User: The target is an anti-anti-sigma factor from Bacillales.

Target sequence: MSTEHKGDIWVIRIQGELTRNEEQPFFQVYPWLNQTEDTKYILFDMTGLQYINSAGISLLIRFVREAQQRQHSSFAFGVSPHYQKIFRIVGLTAYMELFPDEYSAMETLNARSSFEQ

Starting binder: PLTADEIRILIELLRGVNDPNDRRALAEFIKVVVRNNPGASEDPEVRRLLRELVRLIRAAEAQ

All structures and binding effects here come from computation rather than measurement.

What happens in the first trial, binder Asp22 to Glu?

Reply: Predicted binding is much weaker. In the binder's second helix, Asp22 forms salt bridges with target Arg20 and Arg62 and a backbone hydrogen bond with Ser58. With Glu, no reliable pose emerges. The charge is unchanged, so the extra carbon probably misplaces the carboxylate.

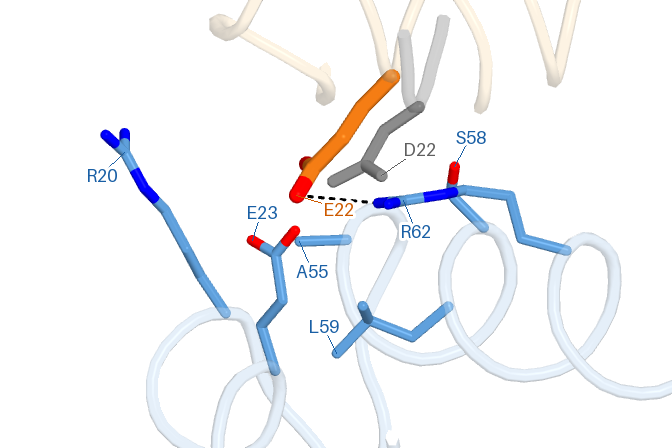
Asp22 to Glu near target Arg20, Glu23, Ser58 and Arg62, with the old side chain gray, the new one orange and target residues blue. Only one of the repeated predictions is pictured each time, with dashes for its possible hydrogen bonds; the description keeps to bonds found in a majority of the models.

User: What about Phe29 to His, in the same helix?

Reply: It scores far below the starting design. Phe lies against target Ile61, Arg65, Gly91, Leu92 and Tyr95. His hydrogen-bonds to the backbone of Val90 and Gly91 but loses Arg65 and Leu92, while binder Ile30 leaves target Val90. Polar bonds seem a poor exchange for hydrophobic packing here.

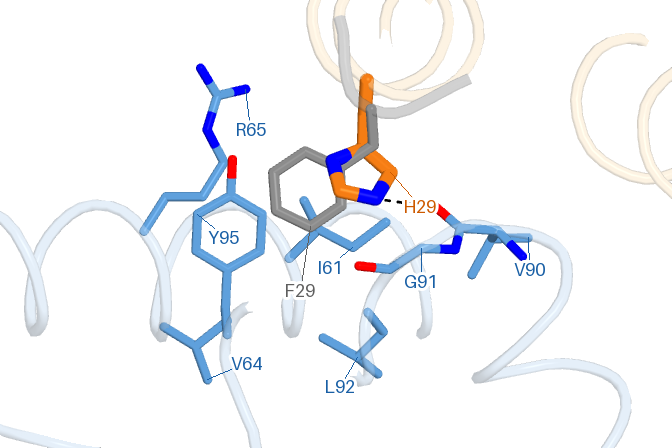
Phe29 to His among target Ile61, Val90, Gly91, Leu92 and Tyr95.

User: And Glu6 to Lys, in the first helix?

Reply: This outperforms the start in silico and becomes the current lead. Both side chains rest on target Ile89, so the contacts do not explain why reversing the charge helps.

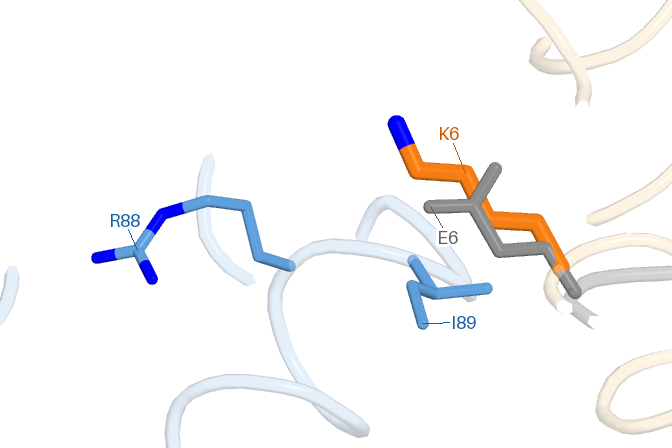
Glu6 to Lys beside target Arg88 and Ile89.

User: How do Glu28 to His and Ile30 to Leu fare together?

Reply: The pair is predicted to bind far worse than the current lead. Glu28 makes a salt bridge with target Arg65, and Ile30 touches Val90, but the variant cannot be placed with confidence. Either mutation, or both, could be responsible.

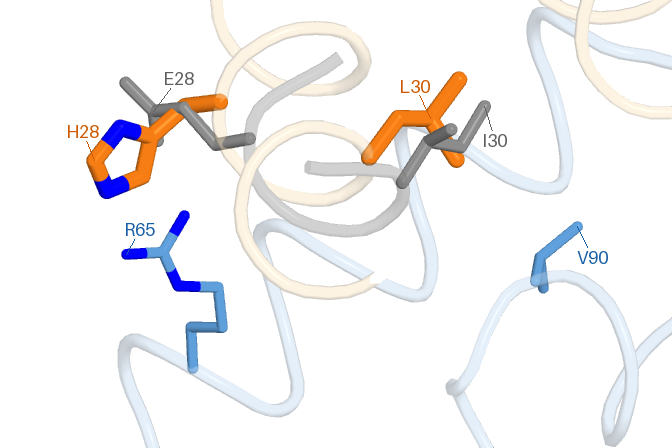
Glu28 to His and Ile30 to Leu, with target Arg65 and Val90.

User: Next, Ile9 to Leu with Ala25 to Gly?

Reply: This greatly underperforms in silico. In the current lead, Ile9 in the first helix meets target Ile89, and Ala25 in the second meets Arg62. The variant's binding mode is uncertain. Leu branches differently and Gly tends to loosen helices, but their effects cannot be separated.

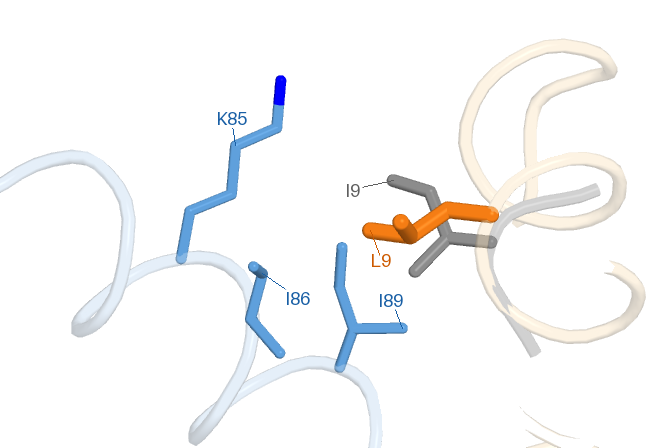
Ile9 to Leu near target Lys85, Ile86 and Ile89.

User: What does Leu10 to Met do?

Reply: Predicted binding is stronger, so Met10 joins Lys6 in the current lead. Leu, in the first helix, touches target Ile89 and Val90, whereas Met keeps only Ile89. Binder Leu13 also leaves Val90, but Leu26 gains target Ile61 and Val90, and Phe29 gains Val64. Flexible Met may let the second helix settle more snugly.

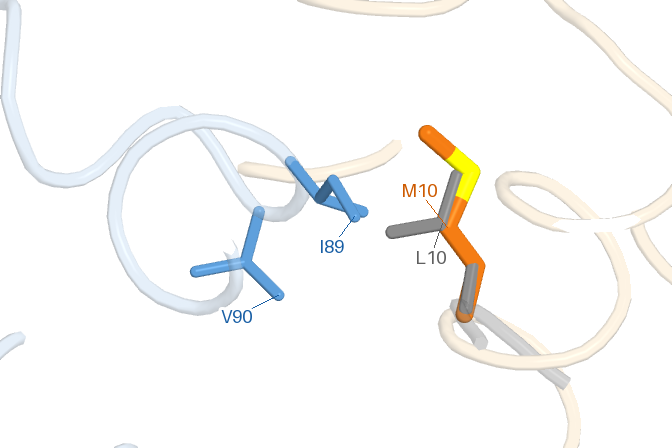
Leu10 to Met beside target Ile89 and Val90.

User: And Ala25 to Leu?

Reply: It scores about level with the current lead and is not kept. Leu extends Ala's contact with target Arg62 to Ile61 and Arg65. However, binder Asp22 loses its hydrogen bond to Ser58, and Phe29 leaves Gly91, so gains and losses may cancel.

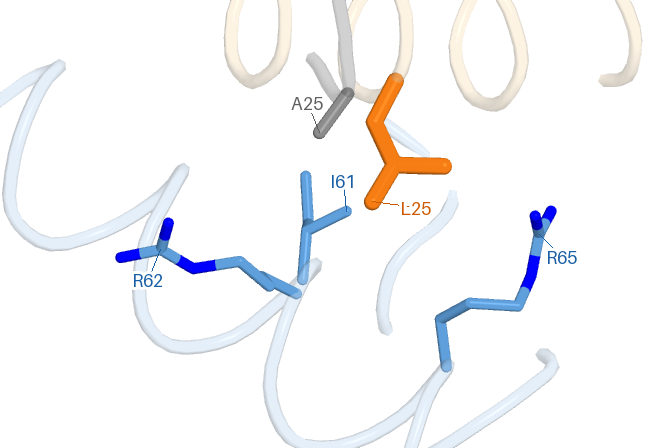
Ala25 to Leu against target Ile61, Arg62 and Arg65.

User: What about Glu28 to Asn?

Reply: Predicted binding is essentially unchanged, and Glu stays. The shorter, neutral Asn gives up the salt bridge to target Arg65 and finds no lasting partner, suggesting that the bridge contributes little.

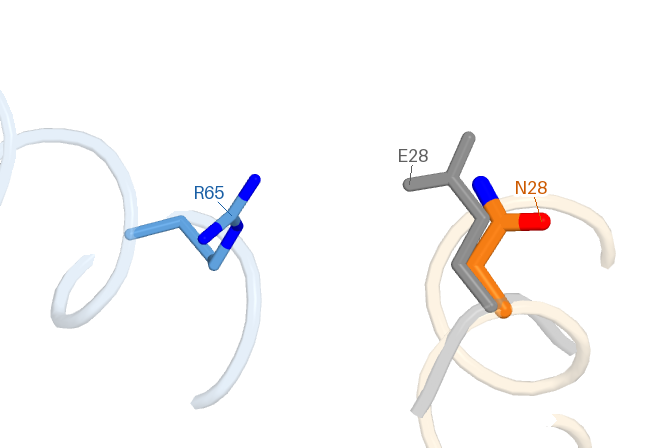
Glu28 to Asn near target Arg65.

User: Suppose Glu28 to Ile comes with Phe29 to Tyr?

Reply: That scores far below the current lead. Ile28 only grazes target Arg65. Tyr29 keeps Ile61, Leu92 and Tyr95 but loses Val64 and Gly91, and binder Leu26 slips off Ile61. Tyr's hydroxyl may suit this nonpolar patch poorly, though neither mutation is tested alone.

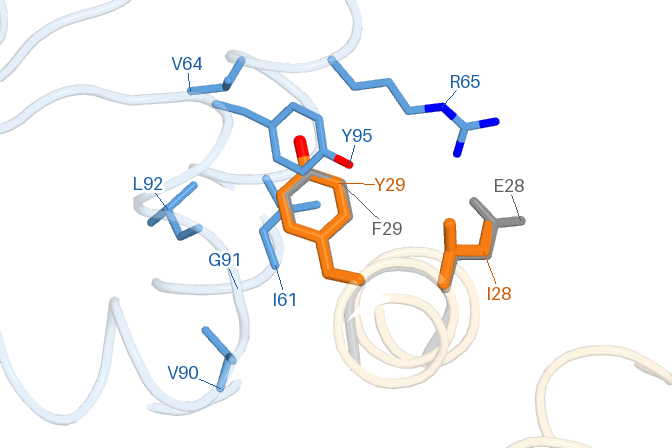
Phe29 to Tyr and Glu28 to Ile, with target Ile61, Val64, Arg65, Leu92 and Tyr95.

User: How does Phe29 to Asn do?

Reply: It is predicted to bind much worse, and no dependable pose is found. Small, polar Asn probably cannot cover the surface Phe occupies around target Ile61, Val64, Leu92 and Tyr95.

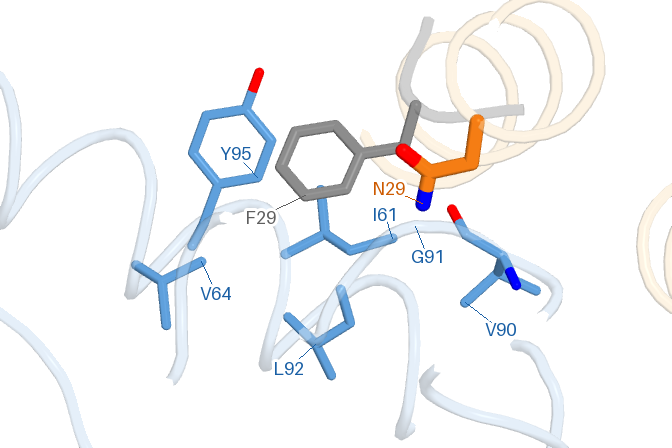
Phe29 to Asn, laid onto the earlier design's pose, among target Ile61, Val64, Leu92 and Tyr95.

User: And Asn21 to Glu with Phe29 to Met?

Reply: Together they outperform the current lead in silico, and both are carried forward. Early in the second helix, Asn21 hardly reaches target Arg62, whereas Glu packs against it and forms a salt bridge, despite the like charge of target Glu23 nearby. Met29 retains Phe's contacts with Ile61, Gly91, Leu92 and Tyr95, trading Val64 for Val90. The new charge pair, the pliable hydrophobic chain or both could account for the gain.

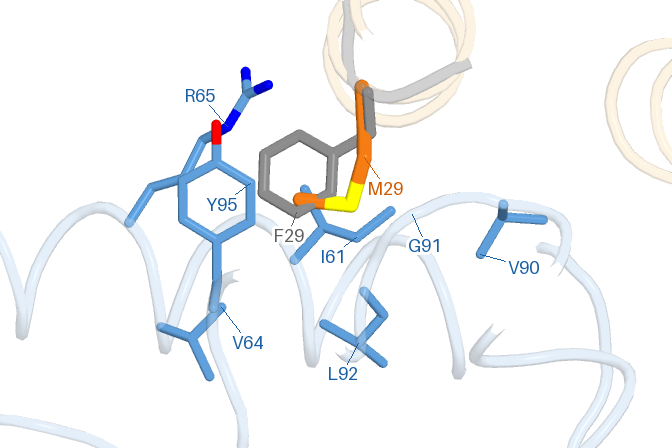
Phe29 to Met among target Ile61, Val64, Val90, Gly91, Leu92 and Tyr95.

User: What comes of Glu28 to Gln?

Reply: It scores roughly the same as the current lead, which keeps Glu. A hydrogen bond to target Arg65 replaces the salt bridge. As with Asn, the negative charge appears dispensable.

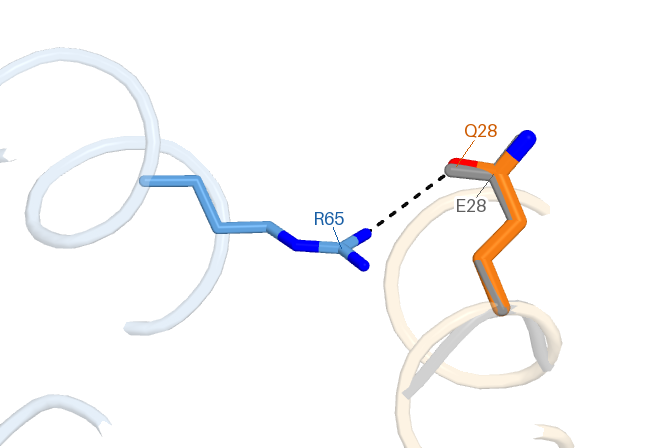
Glu28 to Gln beside target Arg65.

User: And Met29 to Gln?

Reply: Predicted binding is far weaker. Gln still touches target Ile61 and hydrogen-bonds to the backbone of Val90 and Gly91, but abandons Leu92 and Tyr95. Binder Val33 gains Val90, while Leu26 loses Ile61 and Val90, and Ile9 loses Ile86. Since Gln is close to Met in size, polarity is the likely problem.

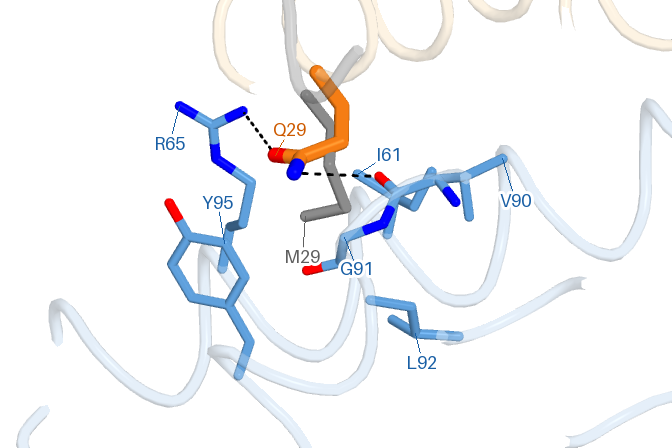
Met29 to Gln among target Ile61, Val90, Gly91, Leu92 and Tyr95.

User: What about Ile30 to Ala?

Reply: It underperforms in silico by a wide margin. Ala loses Ile's hold on target Val90. Binder Leu13 picks up Ile57 and Val90, but Ile9 comes off Ile86, Met10 off Ile89 and Leu26 off Val90. Ile's bulk seems to support the packing of both helices.

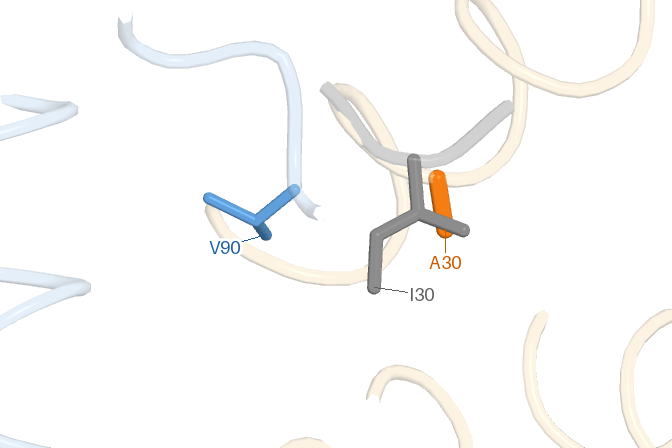
Ile30 to Ala beside target Val90.

User: How does Lys6 to Phe fare?

Reply: It is predicted to bind far worse, with no trustworthy pose. Glu and Lys both lean on target Ile89, so this spot may favor a flexible chain with a water-friendly tip over a rigid ring.

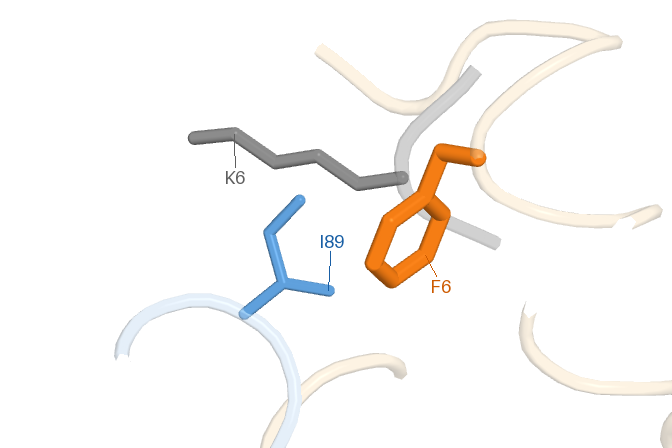
Lys6 to Phe beside target Ile89.

User: And Met10 to Phe?

Reply: This scores far below the current lead, and its placement is uncertain. Leu and Met both fit against target Ile89, so the aromatic ring may be too bulky.

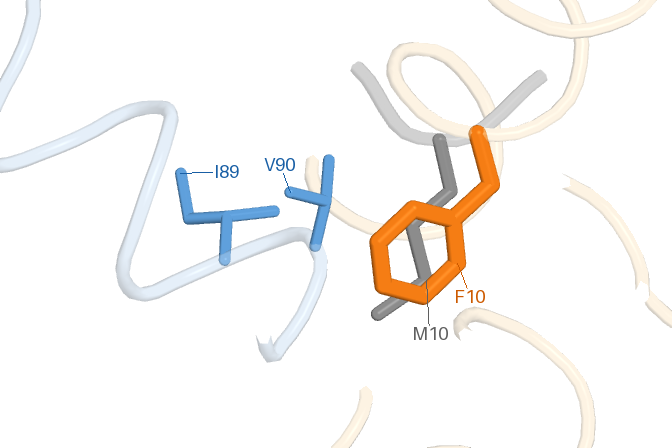
Met10 to Phe near target Ile89 and Val90.

User: What does Glu12 to Asn do?

Reply: Predicted binding stays about the same, and Glu is retained. From the first helix, Glu12 only brushes target Ser54, and Asn makes no consistent contact, so there is apparently little to lose.

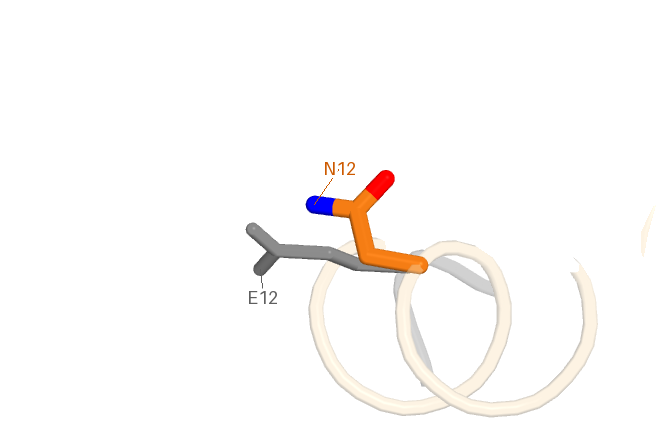
Glu12 to Asn, with no target residue close enough to be drawn.

User: Which design comes out best overall?

Reply: The one carrying Glu6 to Lys, Leu10 to Met, Asn21 to Glu and Phe29 to Met. It is predicted to bind far better than the start, with a confidently modelled interface.

Its sequence is: PLTADKIRIMIELLRGVNDPEDRRALAEMIKVVVRNNPGASEDPEVRRLLRELVRLIRAAEAQ

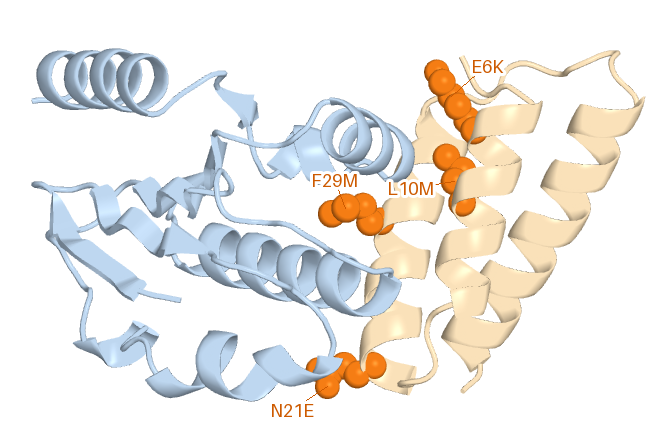
The whole final complex, with the target pale blue, the binder pale orange and side chains that differ from the start as orange spheres.

User: What does this target want from a binder?

Reply: The predictions favor hydrophobic packing alongside well-placed acids. Binder position 29 needs a sizable nonpolar side chain, Met or Phe, against target Ile61, Leu92 and Tyr95. Leu26 and Ile30 cover target Val90, while Lys6, Ile9 and Met10 gather around Ile89, with Lys preferred to Glu at 6 and Met to Leu at 10.

The target's Arg20 and Arg62 are met by binder Asp19, Glu21 and Asp22, although Glu21's benefit is seen only together with Met29. Binder Leu13 and Val17 rest on target Ser54. There is some freedom elsewhere, with Asn tolerated at binder position 12, Leu at 25, and Asn or Gln at 28.

The predictions argue against polar side chains at 29, Phe at 6 or 10, shrinking Ile30 to Ala, and lengthening Asp22 to Glu.